A nanobody against a DUF4160 domain protein

The surface this nanobody covers is a small patch where a helix runs beside a short strand and the loop leading into it, mixing greasy side chains with charged ones. It belongs to a DUF4160 domain-containing protein from Chloroflexota.

The target sequence: MSPTVLRDKGYRFVIYTHDHEPAHVHVMKAENEAVVDIRPDVSLRNNYGFKSREIKDILQITEDNVEYLRDEWDRIHADE

The starting nanobody: QVQLQESGGGTVQPGGSLKLSCSAAPEIFNDDYSTGWFRQAPGQEREFVAGIMWVLNKTYYADSVKGRFTISRDNAMNAVYLQMNSVKAEDTAVYYCAAWAFYLAYPTPGEVYYWGQGTQVTVSS

A model of the two together, with the target as the first chain:
């Protein structure tokens, strides 16, 4: 079960407790997934099924929320 | 074929300034790409200098140039510029305009789709 930290435009942003640096989020919608780095800057790491327009939306949502997502990454991985 | 053309290279004194320009076809200067600059000193690999991720309207810099170089764009001219201030001897290199995937902030040279031919910048006293 994935801990969702943000939902927007039908995308779910997930941070797994077992993932490692560099800080990133998994972005999911239907059967598609993207992995987006959030530190030091927003950048796509992997794309599984999203079209370019969807990736543009995902990057913009990630950038708009990047400080919150970084804080959530740090909170979720604080016991390390 | 997509073509990138640099201009503005030359000799500049340490501490001086120089402005490089890159022009490209309109299909490059949009939010389907990132564009920017790499450089290569003799005997070195090409290294990232600065970039614009058009989709986010954000700029990115290598640590070695932060605070000294500024990348900018002019959509009317279909141009990207690199303003080089406070130049140092270590800035001597061939500077390449480059374009890569819109979703990458810091590409490696292997991730670049299109290269310009390069323009020489020489910092000498």
């Amino acid at each position: 079960m994935s801990p969702t930290v943000l939902r927007d435009k039908g995308y779910r942003f997930v941070i797994y407790t077992h993932d490692h640096e560099p800080a990133h989020v998994h972005v999911m919608k239907a059967e598609n997934e993207a992995v987006v780095d959030i530190r030091p800057d927003v950048s796509l790491r992997n794309n599984y099924g999203f079209k370019s327009r969807e990736i543009k939306d995902i990057l913009q949502i990630t950038e708009d929320n990047v400080e919150y997502l970084r804080d959530e990454w740090d909170r979720i991985h604080a016991d390390e | 074929q997509v073509q990138l053309q640099e201009s503005g290279g030359g000799t500049v004194q340490p501490g001086g300034s120089l402005k490089l320009s890159c022009s490209a076809a309109p299909e490059i200067f949009n939010d389907d790409y990132s564009t920017g600059w790499f450089r290569q000193a003799p005997g070195q690999e090409r290294e990232f200098v600065a970039g614009i991720m058009w989709v986010l309207n954000k700029t990115y810099y290598a640590d070695s140039v932060k605070g000294r170089f500024t990348i900018s764009r002019d959509n009317a001219m279909n141009a990207v510029y690199l303003q080089m201030n406070s130049v140092k001897a270590e800035d001597t290199a061939v500077y390449y305009c480059a374009a890569w995937a819109f979703y990458l902030a810091y590409p490696t040279p292997g991730e670049v789709y299109y290269w310009g031919q390069g323009t020489q910048v020489t910092v000498s006293s």

Nothing here is measured in a lab: the structures and the effects on binding are all computed. Residues are numbered sequentially along each chain, without an antibody numbering scheme. Every replacement is in the nanobody, and each variant is compared with the baseline, the best design so far.

What do Asp32Gly, Leu104Gly and Tyr106Ser do together? Asp32 in CDR1 forms a salt bridge with target Lys56. In CDR3, Leu104 grazes target Ser43 and Leu44, while Tyr106 rests on target Asp41 and hydrogen bonds to it. Predicted binding is far weaker, with no reliable placement on the target. Shrinking all three side chains probably strips away contacts and loosens the loops.

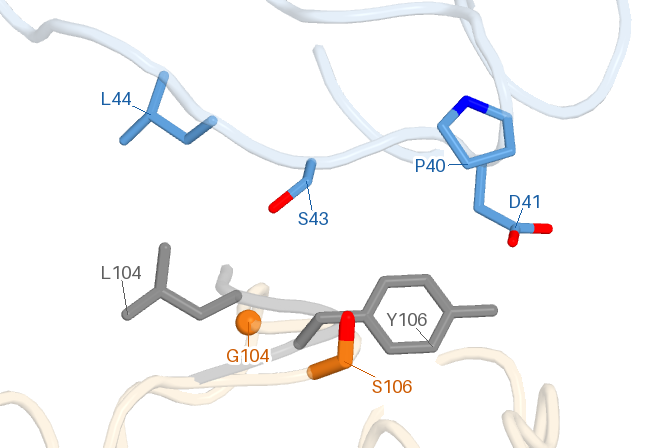
Tyr106Ser and Leu104Gly overlaid on the baseline pose near target Asp41, Ser43 and Leu44, with old side chains gray, new ones orange and target residues blue. These views use one predicted model apiece and draw its polar contacts as dashes; the description keeps to bonds found in a majority of the models.

How about Asp32Glu, Leu56Ile and Tyr103Thr? Asp32 pairs with target Lys56, and Leu56 in CDR2 nestles against target Val42, Leu59, Gln60 and Glu63. Tyr103 lies on target Leu44, with backbone hydrogen bonds to it and to Ser43. The result is a large predicted loss. All these contacts survive, so they do not explain it.

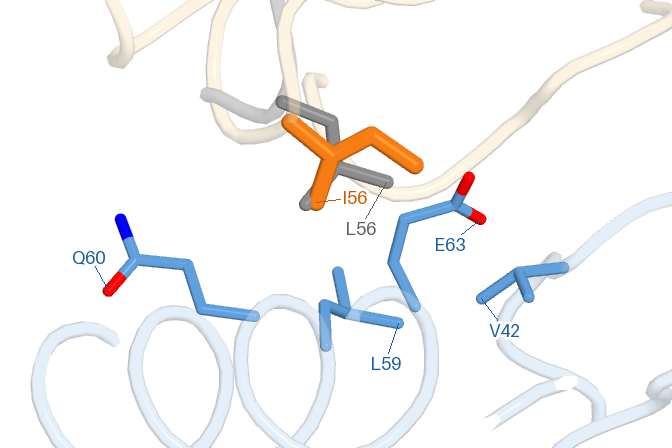
Leu56Ile among target Val42, Leu59, Gln60 and Glu63.

What happens with Tyr106Arg and Thr108Arg? Tyr106 hydrogen bonds to target Asp41, whereas Thr108 has no lasting contact. Predicted affinity rises, and both replacements enter the baseline. Arg106 makes a salt bridge with Asp41, and the nanobody's Ala105 now leans on that aspartate too. The charge pair is the likely reason, though Arg108, still out of contact, may contribute.

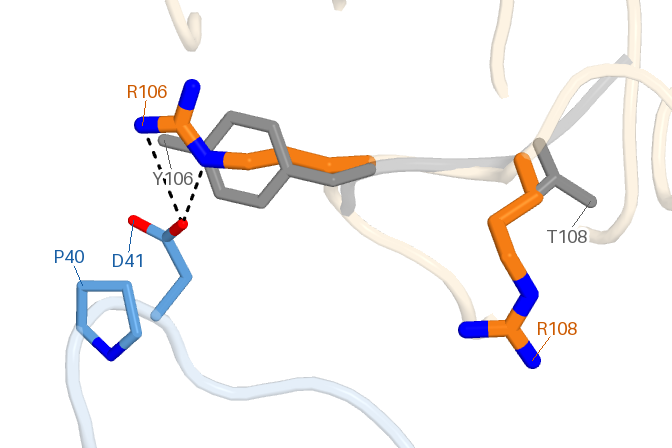
Tyr106Arg and Thr108Arg with target Pro40 and Asp41.

Where do Leu56Tyr, Phe102Asn, Tyr103Leu and Leu104Ile lead? Leu56 meets the target helix, and Phe102 covers its Ser52, Ile55, Lys56 and Leu59. Tyr103 follows the target strand, which Leu104 only brushes. Predicted affinity falls sharply, and the complex has no convincing arrangement. A small polar asparagine seems a poor cover for that greasy helix face, but any of the four could be responsible.

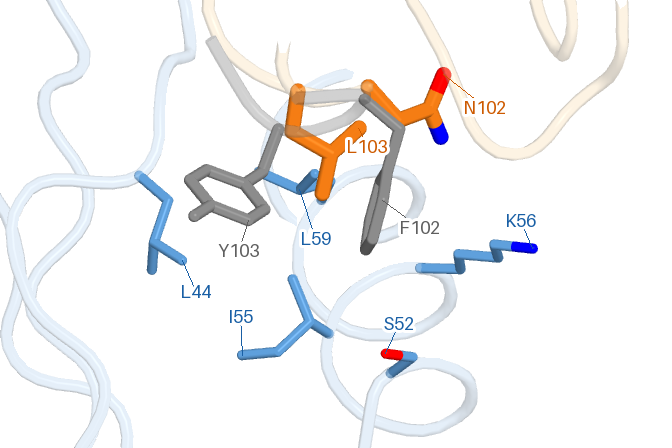
Phe102Asn and Tyr103Leu overlaid on the baseline pose near target Leu44, Ile55, Lys56 and Leu59.

What comes of Asp31Asn, Asp32Tyr, Tyr60Phe and Phe102Tyr? Both aspartates pair with target Lys56, Tyr60 in CDR2 touches target Asp41, and Phe102 sits on the helix. Predicted binding is much weaker. Phe60 keeps its contact, but the neutral CDR1 residues let go of Lys56, and Tyr102 no longer reaches target Ser52 or Leu59. Lost charge pairing and a poorer ring fit may both matter.

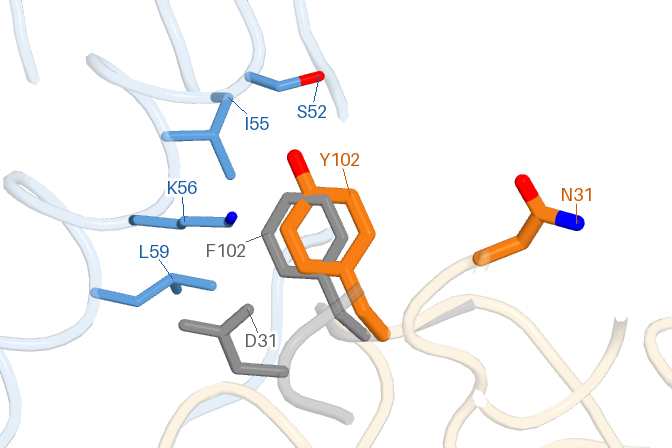
Phe102Tyr and Asp31Asn with target Ser52, Ile55, Lys56 and Leu59.

How does the nanobody take Asp32Glu with Arg106Pro? The old residues form salt bridges with target Lys56 and Asp41, respectively. This variant brings a predicted loss. Glu32 keeps its bridge and adds a hydrogen bond to target Ser52, but Phe102 slips off that serine. Pro106 and Ala105 both leave Asp41, and abandoning this acid probably accounts for some of the cost.

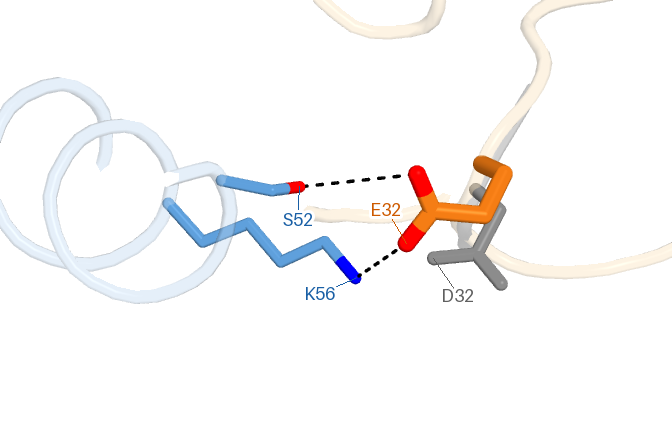
Asp32Glu beside target Ser52 and Lys56.

What is the effect of Val55Ala and Ala105Pro? Val55 in CDR2 presses on target Lys56, while Ala105 touches target Asp41 and hydrogen bonds through its backbone to Ser43. Predicted affinity falls. Ala55 only skims the helix. Pro105 touches Asp41 and Ser43, but both its own position and Tyr103 lose their backbone bonds to Ser43. Proline has no amide hydrogen to donate, which plausibly upsets this pairing.

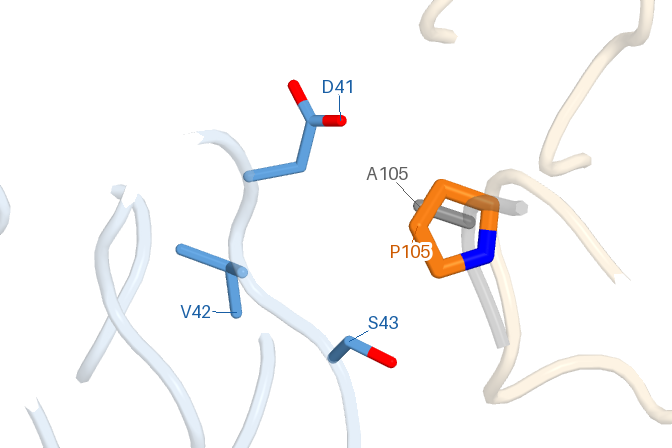
Ala105Pro beside target Asp41, Val42 and Ser43.

And if Val55Ala comes with Ala105Thr? Again the starting points are Val55 on target Lys56 and Ala105 against target Asp41 and Ser43. The predicted loss is large, and the nanobody finds no dependable position. Since Val55Ala is shared with the previous variant, threonine appears to suit position 105 even less than proline, perhaps because its branched side chain crowds the strand.

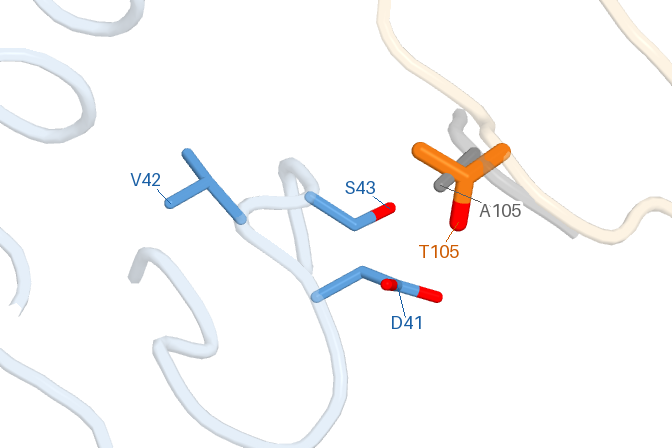
Ala105Thr beside target Asp41, Val42 and Ser43.

What about Ile28Leu and Asn30Ser in CDR1, with Pro109Ala in CDR3? None of the old residues holds a contact with the target. Predicted binding is stronger, and all three are carried forward. The new residues also stay out of contact, so the interface offers no explanation. An effect on loop shape is possible.

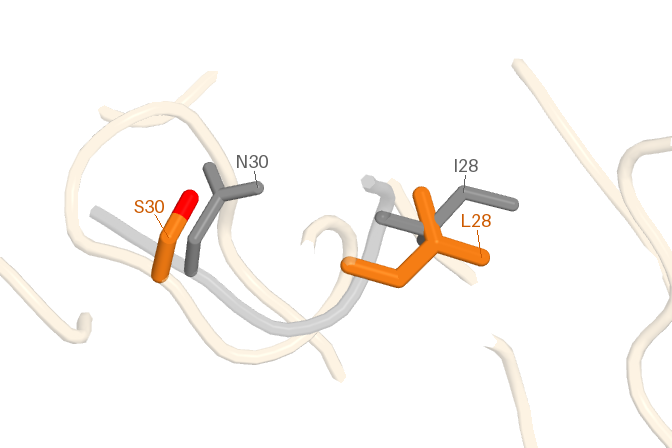
Ile28Leu and Asn30Ser, with no target residue close enough to be drawn.

How do Asp31Arg, Leu56Tyr and Tyr60Glu fare? Asp31 lies against target Lys56 in a salt bridge, Leu56 sits between target Val42 and the helix, and Tyr60 touches target Asp41. Predicted affinity drops steeply, leaving no trustworthy model of the complex. Arg31 and Glu60 would each face a like charge, and Tyr56 may be too bulky for the leucine's place.

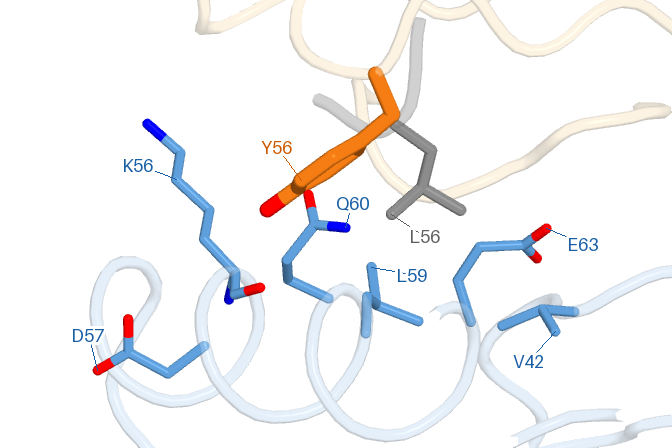
Leu56Tyr overlaid on the baseline pose near target Val42, Leu59, Gln60 and Glu63.

What follows from Thr35Ile, Trp54Phe, Tyr60Gln and Ala101Pro? Of the old residues, only Tyr60 steadily meets the target, at Asp41. There is a predicted gain, and all four join the baseline. The nanobody's Gln60 still touches Asp41, the other three stay out of contact, and Asp31 actually loses its hold on target Lys56. The contacts do not account for the gain, which might come from better support of the loops.

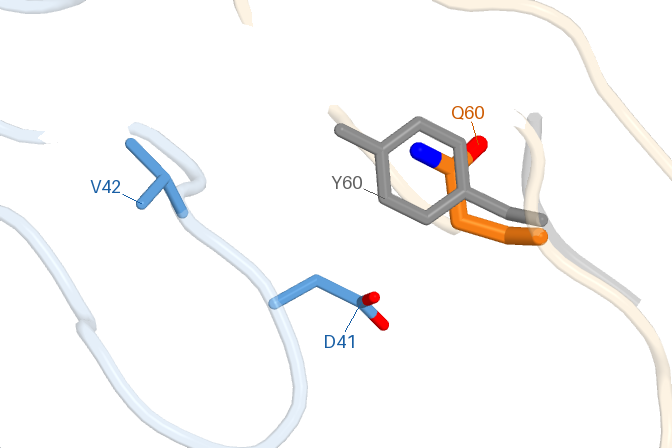
Tyr60Gln beside target Asp41 and Val42.

What if CDR3 takes Phe102Thr, Tyr103Ile, Ala105Tyr and Arg106Asn? Phe102 covers the target helix, Tyr103 and Ala105 bond to the strand, and Arg106 pairs with target Asp41. Predicted binding is far weaker, and no clear docking emerges. Removing two rings and a positive charge while enlarging position 105 probably disturbs the whole loop.

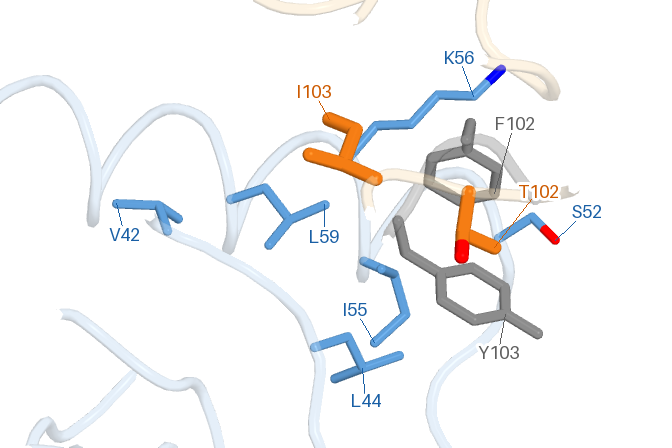
Tyr103Ile and Phe102Thr overlaid on the baseline pose near target Leu44, Ile55, Lys56 and Leu59.

What do Met53Phe and Gln60Tyr bring to CDR2? Met53 brushes target Val42, and the nanobody's Gln60 rests on target Asp41. They bring a large predicted loss. Phe53 grazes target Val42 and Leu59, and Tyr60 keeps the Asp41 contact, so little visibly changes. Earlier baselines accommodate Tyr60, which casts suspicion on the rigid ring at 53 without proving it responsible.

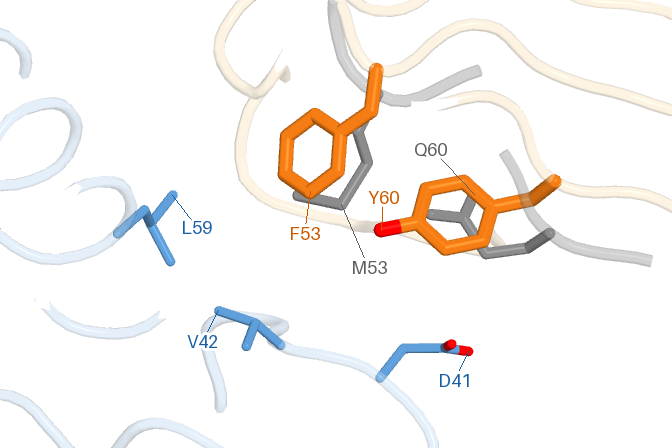
Gln60Tyr and Met53Phe with target Asp41, Val42 and Leu59.

How does the interface respond to Asp32Trp, Val55Glu and Lys58Tyr? Asp32 and Val55 both meet target Lys56, while Lys58 in CDR2 lies along target Glu63 in a salt bridge. Predicted affinity falls a long way, and the nanobody's placement becomes uncertain. Giving up the charged partners at both ends of this helix face is a likely cause, and a new acid at 55 does not make up for it.

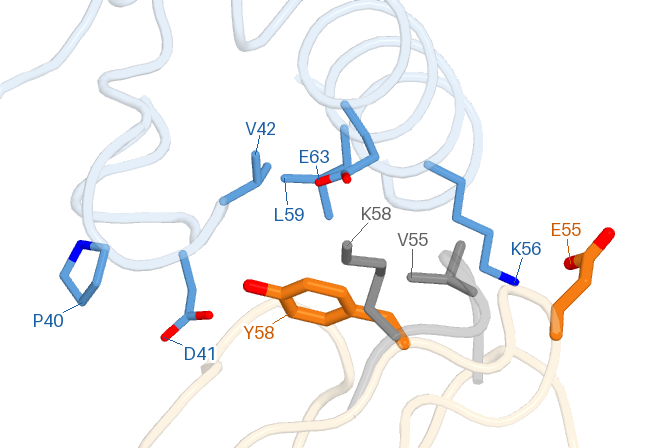
Lys58Tyr and Val55Glu overlaid on the baseline pose near target Lys56, Leu59 and Glu63.

What changes with Phe102Met, Tyr103Phe and Leu104Ala? Phe102 spans the target helix, Tyr103 lines up with the strand, and Leu104 lightly touches target Ser43 and Leu44. Predicted binding is much weaker. Phe103 preserves the strand contacts, and Ala104 only grazes Ser43. Met102 keeps target Ile55 and Lys56 but misses Ser52 and Leu59, just as tyrosine does, suggesting that phenylalanine's particular shape matters here.

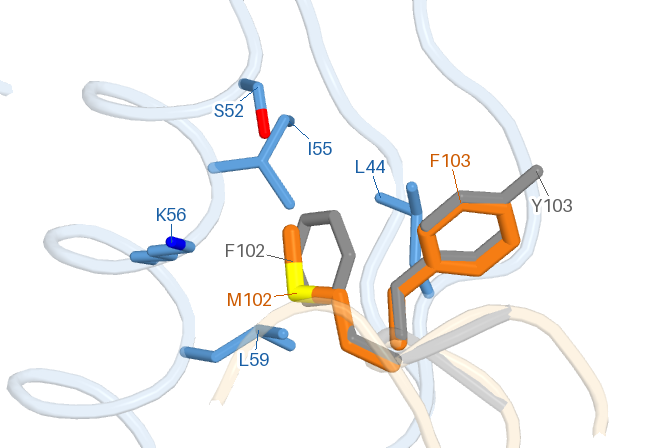
Phe102Met and Tyr103Phe with target Leu44, Ser52, Ile55, Lys56 and Leu59.

What results from Val55Arg, Leu56Arg, Phe102Asp and Tyr103Trp? Val55, Leu56 and Phe102 form the greasy contact with the target helix, next to Tyr103 on the strand. The predicted loss is large, and the nanobody docks differently. Arg56 now meets target Thr17 and the backbone of Ile76, Trp103 lies on target Pro3 and Ile76, and Arg55 and Asp102 have no stable partners. Charging the greasy positions probably makes the original site unfavorable.

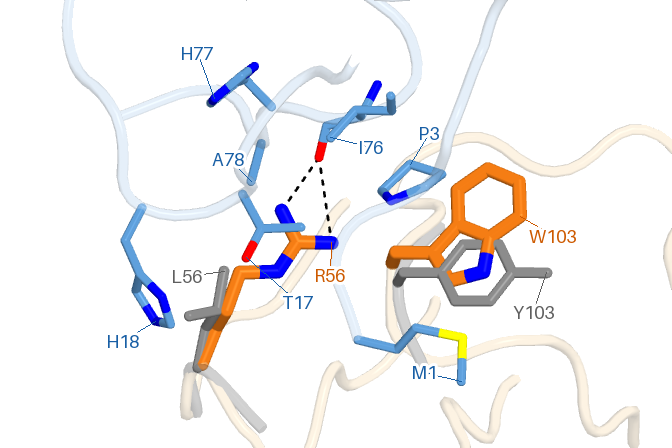
Leu56Arg and Tyr103Trp near target Pro3, Thr17 and Ile76, with the baseline overlaid on the variant's pose.

What happens under Lys58Gly and Leu104Gly? Lys58 pairs with target Glu63, and Leu104 skims the strand. Predicted affinity falls substantially. Gly58 loses Glu63, and Gly104 just brushes target Ser43. Met53 settles against that serine, but Tyr103 and Ala105 lose their backbone bonds to it. The missing salt bridge and a floppier CDR3 are both plausible causes.

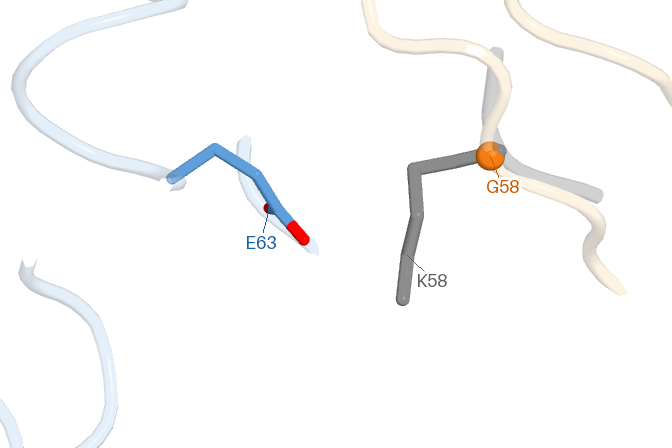
Lys58Gly beside target Glu63.

The best design overall carries Ile28Leu, Asn30Ser, Thr35Ile, Trp54Phe, Tyr60Gln, Ala101Pro, Tyr106Arg, Thr108Arg and Pro109Ala. Its predicted binding is far stronger than that of the starting nanobody, and its interface is modelled with confidence.

Its sequence: QVQLQESGGGTVQPGGSLKLSCSAAPELFSDDYSIGWFRQAPGQEREFVAGIMFVLNKTQYADSVKGRFTISRDNAMNAVYLQMNSVKAEDTAVYYCAAWPFYLARPRAGEVYYWGQGTQVTVSS

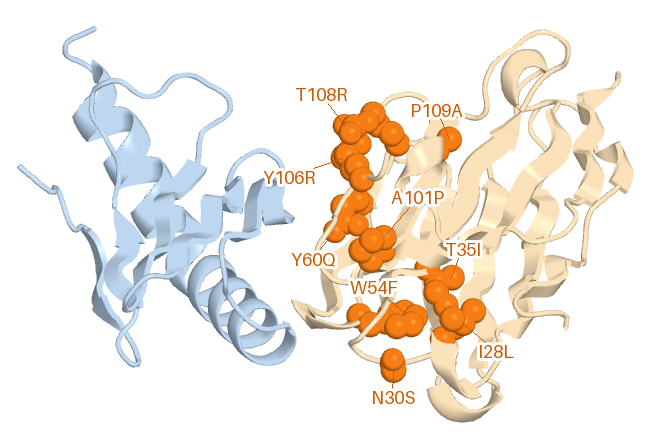
The final complex, with the target pale blue, the nanobody pale orange and side chains that differ from the start as orange spheres.

For this target, the predictions favor a greasy center ringed by complementary charges, although the grouped replacements leave individual contributions uncertain. Phe102, Leu56 and Val55 cover the target helix around Ile55, Lys56 and Leu59. Tyr103 and a small Ala105 hold the nanobody's backbone against target Ser43 and Leu44. Around them, Asp32 answers target Lys56, Lys58 answers Glu63, and Arg106 answers Asp41, with a neutral side chain at nanobody position 60 alongside.

The predictions disfavor charged or polar residues in that center, proline or threonine at 105, glycine at 104, and removal of those three salt bridges. Even similar side chains at 56, 102 and 103 appear only in variants with large predicted losses. The modelled gains come from leaving this core intact while changing its rim and the loop residues behind it.